The target is a bacterial GIY-YIG nuclease family protein.

Target sequence: MDSFFIYIIQSQTTGRFYIGQTNNVYQRVVRHNQGGCTATRNKGPWILCAVRAFNSRAEAMAEERALKAKKSSHFLRWYIQQFPPPASLFP

Starting nanobody, numbered sequentially along the chain: EVQLVESGGGLVQPGGSLTLSCAASGFTFRFYHMAWYRQAPGKKRELVAYILGDGITIYMKSVKGRFTISRDNAKNSVYLQMNSLRAEDTAVYYCAAIRGALNPDYWGQGTLVTVSS

Predicted structure:
């Protein structure tokens, strides 16, 4: 079964949120923190705040677009409370 | 030398409350998000709650509404207020400091919380 995730990370240097879509949250967050993603480079460390799973890439992409369109850190702070990262992503 | 020192554990009846404290030293506290983990007998250690440097809090579903994490950057301390305690909350509670991706950089020694009649 393919897994599709939306995740939200926060820069600890700027306080800004980044919203992404991936099939491997752990690997993607590590890549962000290693400077492997242009949009987040040099603004680390990036801390994982939320993970939400979807049954399809289309659903995940639609949710990603909806979250970005909100343009609201207040809404994102609420969203983070609804979809905490699974404990398995932490040691 | 980095130290995270937990305190406040003990024996409490179901429905009771406890406050855990963690005093941190040896690193720049405000640059780390702080977390509480717990490990019940025979189980894997699991995240309970964490708090970012700017105060955003994130809770595991099993504790949301009952536990409150807070931090005091001036005192280099993080706290866990535990209310409405249940038997399943019995565990050793660990303070952790995380700067990077997901893995804590530093761990405390733990403080035991026992919820029993």
């Amino acid at each position: 079964m393919d897994s599709f995730f939306i995740y939200i990370i926060q820069s600890q240097t700027t306080g800004r949120f980044y919203i992404g879509q991936t099939n491997n949250v752990y690997q993607r967050v590590v890549r962000h923190n290693q400077g492997g993603c242009t949009a987040t480079r040099n603004k680390g460390p990036w801390i994982l705040c939320a993970v939400r799973a979807f049954n399809s890439r289309a659903e995940a992409m639609a949710e990603e677009r909806a979250l970005k369109a909100k343009k609201s850190s207040h809404f994102l702070r609420w969203y983070i409370q609804q979809f905490p990262p699974p404990a398995s992503l932490f040691p | 030398e980095v130290q995270l020192v937990e305190s406040g554990g003990g024996l409490v009846q179901p429905g009771g409350s406890l406050t855990l404290s963690c005093a941190a030293s040896g690193f720049t506290f405000r640059f780390y998000h702080m977390a509480w983990y717990r490990q019940a007998p025979g189980k894997k250690r699991e995240l309970v709650a964490y708090i970012l440097g700017d105060g955003i809090t994130i809770y595991m579903k099993s504790v949301k509404g009952r536990f409150t994490i807070s931090r005091d950057n001036a005192k280099n301390s993080v706290y866990l207020q535990m209310n409405s305690l249940r038997a399943e909350d019995t565990a050793v509670y660990y303070c952790a400091a995380i700067r990077g991706a997901l893995n804590p950089d530093y761990w405390g020694q733990g403080t035991l919380v026992t919820v029993s009649s």

Every structure and binding effect described here is a computational prediction, not a measurement.

## Candidate 1: D54Y

D54, in the binder's CDR2, forms a hydrogen bond with target Q10 and a salt bridge with target R77. Mutating it to tyrosine is predicted to be damaging. The candidate cannot be placed reliably on the target, so its contacts are unknown, but an uncharged ring cannot supply the salt bridge. The starting design remains the template, the best design so far and the basis for the next mutation.

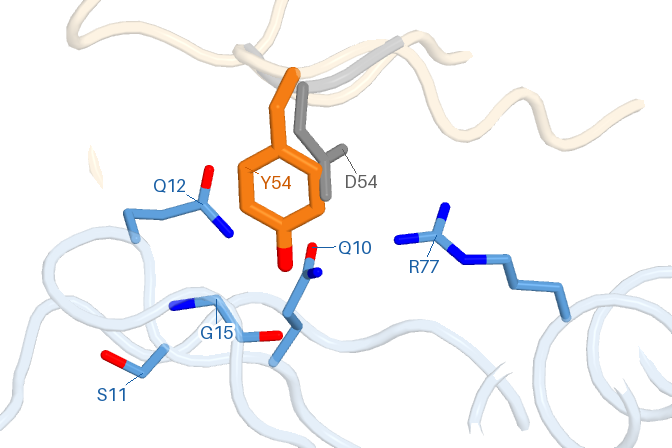
D54Y laid onto the template's pose, with the old side chain gray, the new one orange, and target residues including Q10 and R77 blue. The close-ups each come from a single predicted structure, whose polar contacts are dashed; the text goes by what most predictions agree on, which may be fewer bonds.

## Candidate 2: Y50F

Y50F removes the hydroxyl from a CDR2 tyrosine that hydrogen-bonds to the backbone of target L48 and rests against target F90. The predicted effect is deleterious, and Y50 stays. No dependable model of the complex emerges, but since phenylalanine keeps the ring, the missing hydrogen bond is the likely cause.

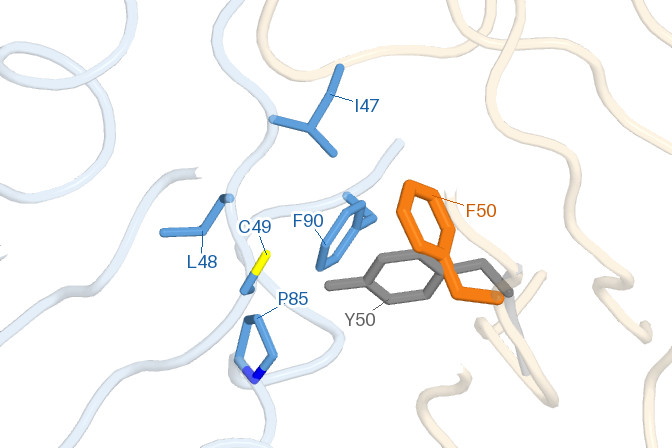
Y50F laid onto the template's pose, near target I47, L48 and F90.

## Candidate 3: L52N

L52 of CDR2 lies against target Q10 and I47. Asparagine in its place is predicted to be damaging, so the template is unchanged. The candidate's binding geometry is uncertain. Asparagine is close to leucine in size, which suggests that a polar amide is a poor substitute for a hydrocarbon surface beside I47.

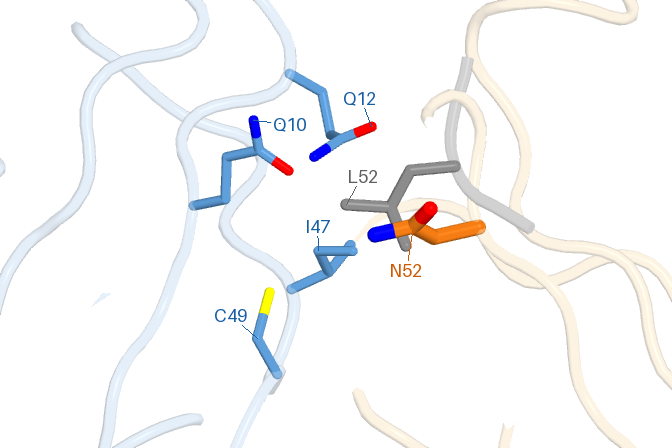
L52N with target Q10, Q12, I47 and C49.

## Candidate 4: I56L

I56L exchanges one isomer for another at a CDR2 position that touches target F17 and R77. This mutation is predicted to be highly advantageous, and the candidate becomes the template. L56 keeps the contact with F17 but not with R77, and binder I58 loses its contact with target I80. These losses do not explain the gain. Moving the branch one carbon away from the backbone may allow a less strained fit against F17.

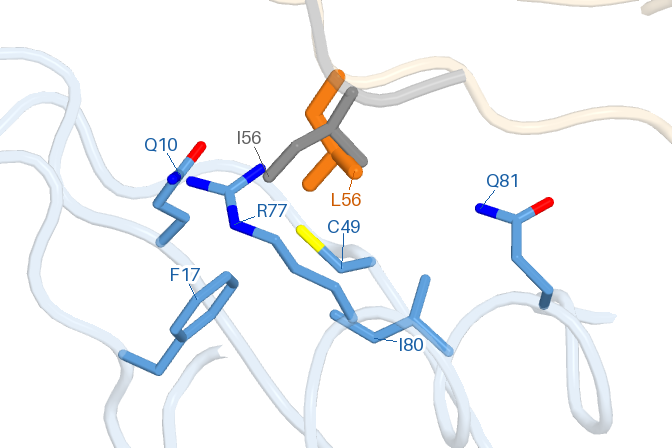
I56L with target residues including F17, R77 and I80.

## Candidate 5: N103F

In the new template, N103 of CDR3 hydrogen-bonds to target Y26 and touches target P91. A phenylalanine here is predicted to be deleterious and is not kept. The ring meets both Y26 and P91, and binder I58 regains target I80, but the hydrogen bond is gone. Nonpolar contact apparently does not make up for the polar interaction.

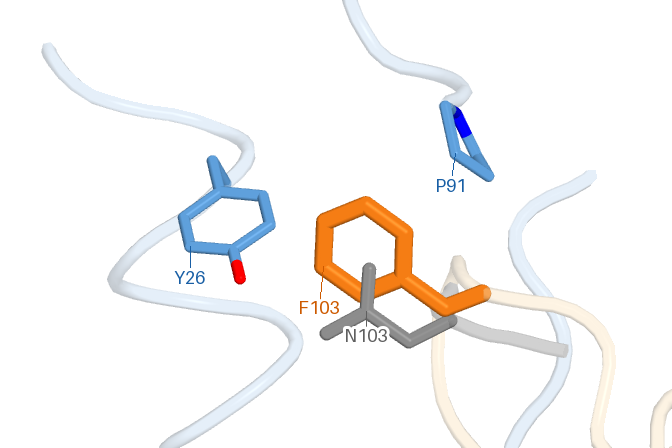
N103F with target Y26 and P91.

## Candidate 6: A101G

A101G removes the methyl group from a CDR3 residue in contact with target V29 and N33. The change is predicted to be strongly beneficial and joins I56L in the template. G101 makes a backbone-to-backbone hydrogen bond with target W46, while binder N103 loses contact with target P91. Glycine can adopt backbone angles that are unfavorable for other residues, and it probably lets the loop settle close enough to pair with the target's main chain.

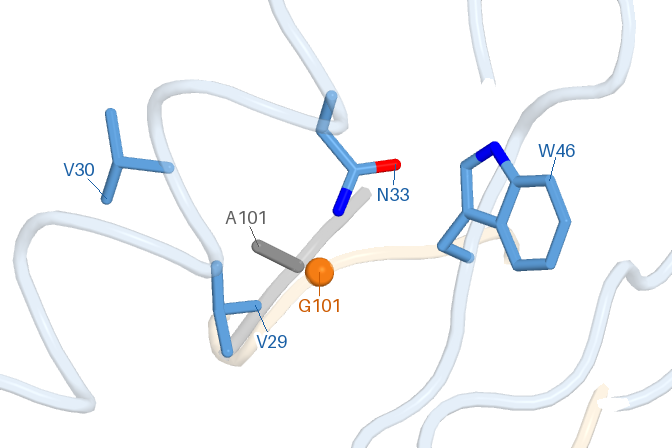
A101G with target V29, V30, N33 and W46.

## Candidate 7: G100F

The neighboring CDR3 glycine, G100, only grazes target P45, W46 and I47. Replacing it with phenylalanine is predicted to be severely damaging, and the glycine is retained. F100 presses against target N33 and P45, while binder L102 loses target V29. The bulky ring may gain its own contacts by disturbing the fit of the surrounding loop.

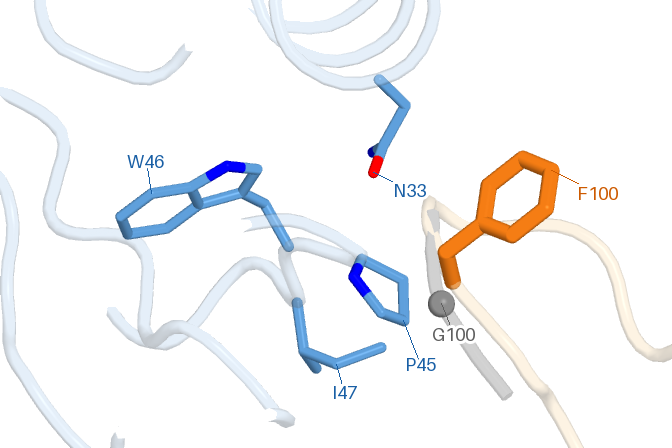
G100F with target N33, P45, W46 and I47.

## Candidate 8: L102N

L102 of CDR3 sits among target Y26, V29, L48 and F90. For L102N, the prediction is strongly deleterious, so the leucine stays. N102 hydrogen-bonds to the backbone of target L89 and still touches F90, but gives up Y26, V29 and L48. A new hydrogen bond seems poor compensation for leaving much of this hydrophobic patch uncovered.

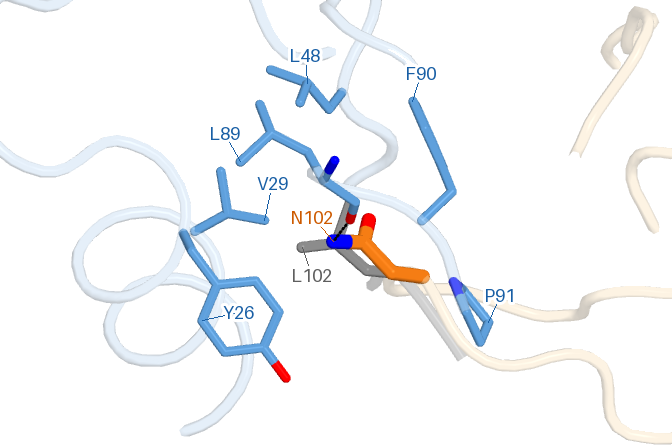
L102N with target residues including Y26, V29, L48, L89 and F90.

## Candidate 9: F31D

F31D puts a small acidic side chain at a CDR1 position whose backbone hydrogen-bonds to target Q12. It is predicted to be neutral and is not carried forward. D31 has no persistent contact with the target. That so drastic a chemical change has little effect suggests that neither the ring nor the backbone bond contributes much.

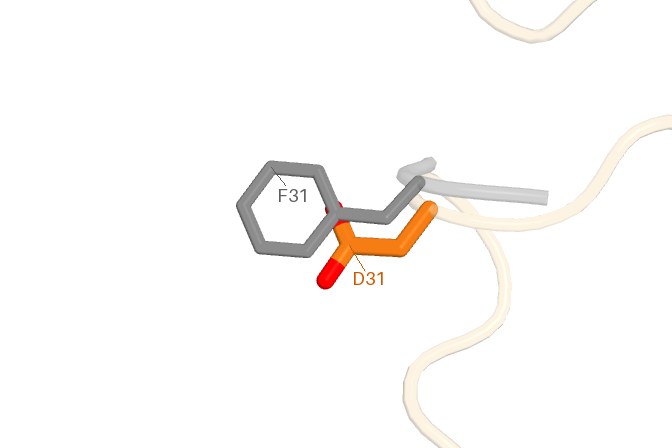
F31D, with no target residue close enough to be drawn.

## Candidate 10: L102I

L102I shifts the branch point of the CDR3 side chain that contacts target Y26, V29, L48 and F90. Isoleucine is predicted to be tolerated, with no clear gain, and the template keeps leucine. I102 reaches the same target residues, and binder N103 gains a hydrogen bond to Y26. Set beside L102N, this implies that hydrophobic character matters more here than exact branching.

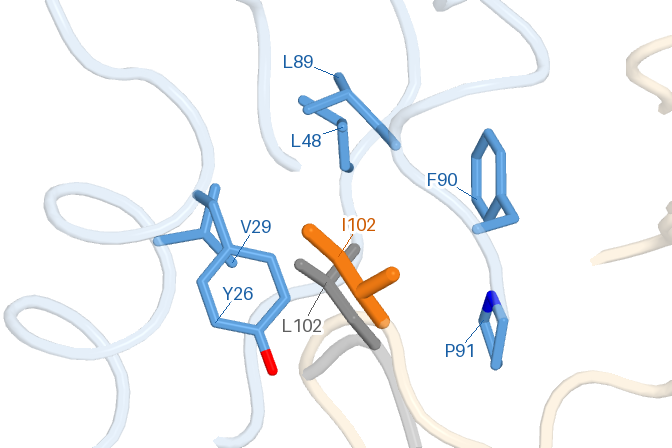
L102I with target residues including Y26, V29, L48 and F90.

## Candidate 11: H33Y

H33, in CDR1, rests on target I47. Its mutation to tyrosine is predicted to be advantageous, and the template now carries H33Y along with I56L and A101G. Y33 also rests on I47, and binder L102 loses contact with target V29, so the contacts offer no obvious explanation. The larger ring may simply cover I47 better.

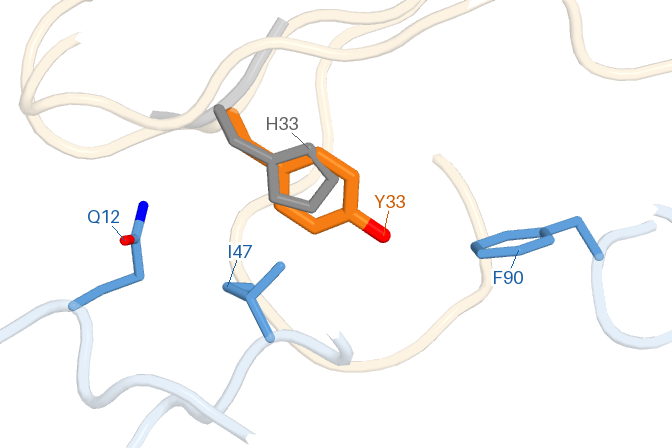
H33Y with target Q12, I47 and F90.

## Candidate 12: G100D

G100D adds a short, charged side chain where CDR3 lightly brushes target P45, W46 and I47. The predicted effect is neutral, and the template stands. D100 contacts target N33 and P45. Elsewhere, the backbone of binder G53 hydrogen-bonds to target Q12, binder L56 reaches target C49, and binder L102 reaches target L89, but the bond between binder G101 and target W46 is lost.

These gains and losses may cancel. Because phenylalanine touches the same target residues and fares much worse, the size or chemistry of the side chain probably matters more than the loss of glycine itself.

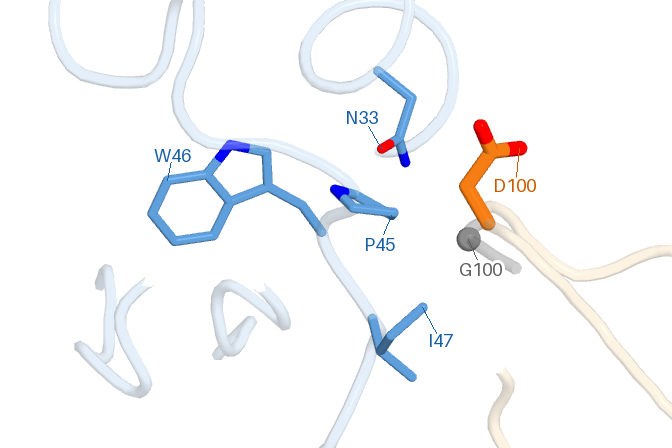
G100D with target N33, P45, W46 and I47.

## Candidate 13: L52S

L52S shortens the CDR2 side chain that lies against target Q10 and I47. Serine is predicted to be deleterious and is not adopted. S52 makes only glancing contact with target Q10, Q12 and I47. Like asparagine, it presumably lacks the nonpolar surface needed to fill this space.

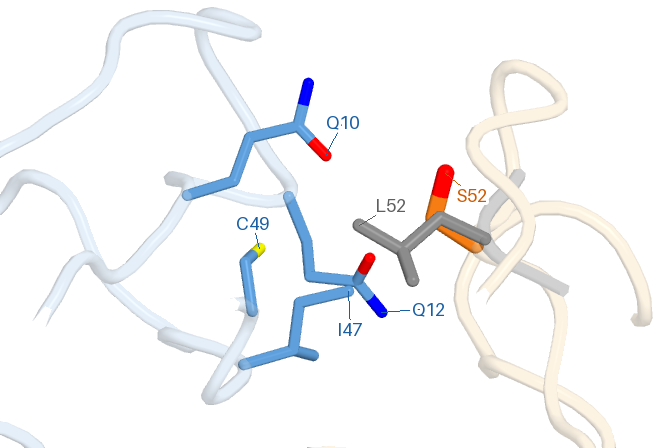
L52S with target Q10, Q12, I47 and C49.

## Candidate 14: T57Q

T57 of CDR2 hydrogen-bonds through its backbone to target Q81. Glutamine at this position is predicted to be tolerated but brings no advantage, so threonine remains. Q57 makes no lasting contact with the target, which suggests that the backbone bond is dispensable, as it appears to be at binder position 31.

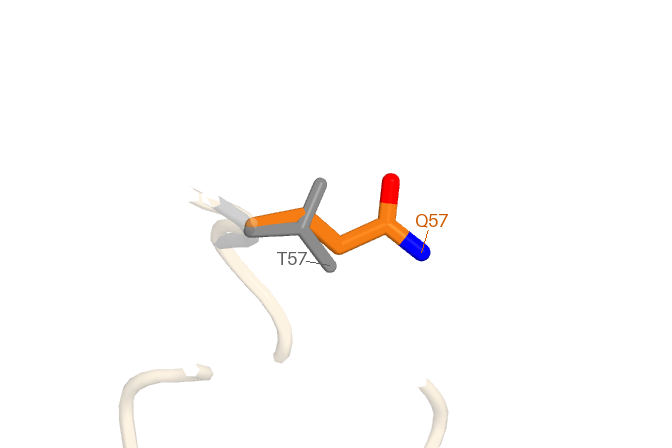
T57Q, with no target residue near enough to be shown.

## Candidate 15: L52Y

L52Y places an aromatic ring where the CDR2 leucine meets target Q10 and I47. This is predicted to be highly damaging, and L52 is kept. The modelling finds no convincing arrangement of the complex, and tyrosine may be too large for the site. Taken with asparagine and serine, it points to a need for a nonpolar side chain of moderate size.

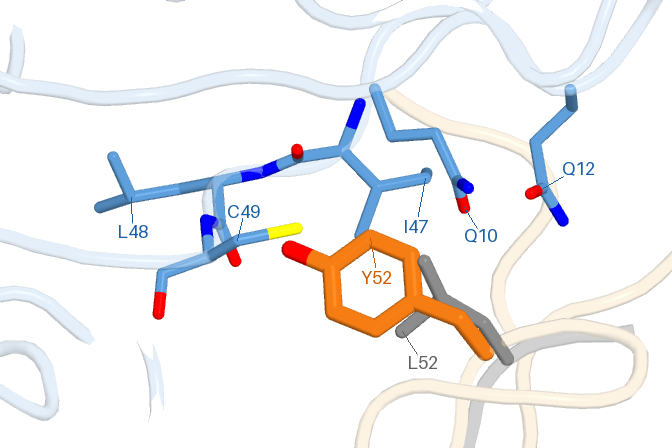
L52Y laid onto the template's pose, near target Q10, Q12, I47, L48 and C49.

## Candidate 16: Y50V

Y50V removes both the ring and the hydroxyl with which this CDR2 residue engages target F90 and the backbone of target L48. The mutation is predicted to be severely deleterious, leaving the template as it is. V50 has no stable contact with the target, although binder N103 regains target P91. The penalty is larger than that of Y50F on its earlier template, consistent with ring and hydroxyl each contributing.

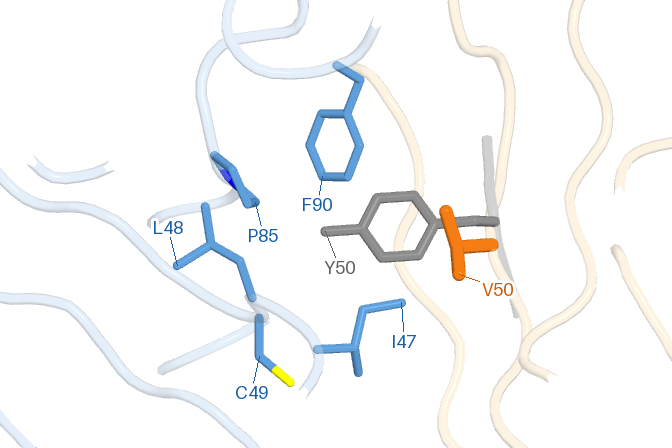
Y50V with target residues including I47, L48 and F90.

## Candidate 17: I58L

I58 of CDR2 fits against target C49, I80 and P84. Changing it to leucine is predicted to be very damaging, so isoleucine stays. L58 keeps C49 and I80 but loses P84, suggesting that this site depends on the shape of the side chain as well as its hydrophobicity. The same exchange is strongly favored at binder position 56, so even a conservative mutation must be judged in its own surroundings.

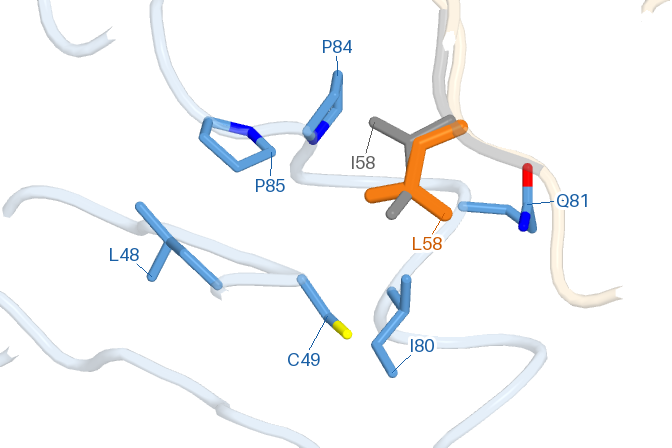
I58L with target residues including C49, I80 and P84.

## The final design

The best design overall is candidate 11, which carries H33Y, I56L and A101G. Together, these mutations are predicted to be highly advantageous relative to the starting nanobody.

Final sequence: EVQLVESGGGLVQPGGSLTLSCAASGFTFRFYYMAWYRQAPGKKRELVAYILGDGLTIYMKSVKGRFTISRDNAKNSVYLQMNSLRAEDTAVYYCAAIRGGLNPDYWGQGTLVTVSS

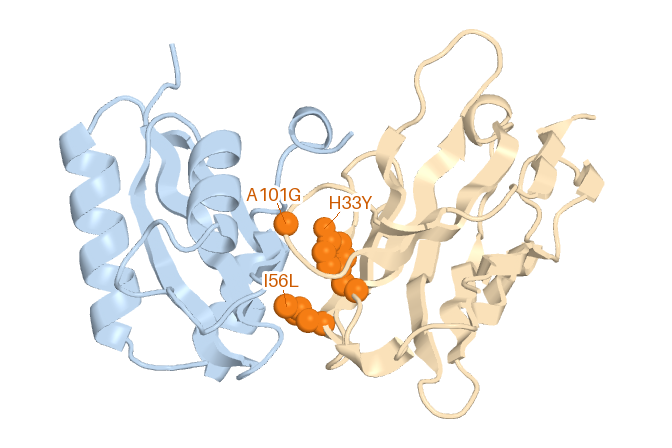
The whole final complex, with the target pale blue, the binder pale orange, and the side chains that differ from the start as orange spheres.

## What the predictions favor

The final interface is modelled with confidence and rests mainly on CDR2 and CDR3. In CDR2, the predictions favor tyrosine at 50, to meet target F90 and bond to the backbone of target L48, and a medium-sized nonpolar residue, leucine, at 52 against target Q10 and I47. They favor aspartate at 54 for target Q10 and R77, leucine at 56 against target F17, and isoleucine at 58 against target C49, I80 and P84.

In CDR3, they favor glycine at 101, which pairs with the backbone of target W46, and either leucine or isoleucine at 102 for the patch formed by target Y26, L48 and F90. Asparagine at 103 offers a hydrogen bond to Y26. In CDR1, tyrosine is preferred to histidine at 33, over target I47. Binder L47, M60, K64, R99 and P104 also touch the target, but their importance is untested.

Binder positions 31 and 57 accept the substitutions tried, and position 100 accepts aspartate. The predictions argue against large aromatic rings at 52, 54, 100 and 103, small polar residues at 52 and 102, loss of the hydroxyl or ring at 50, and leucine at 58.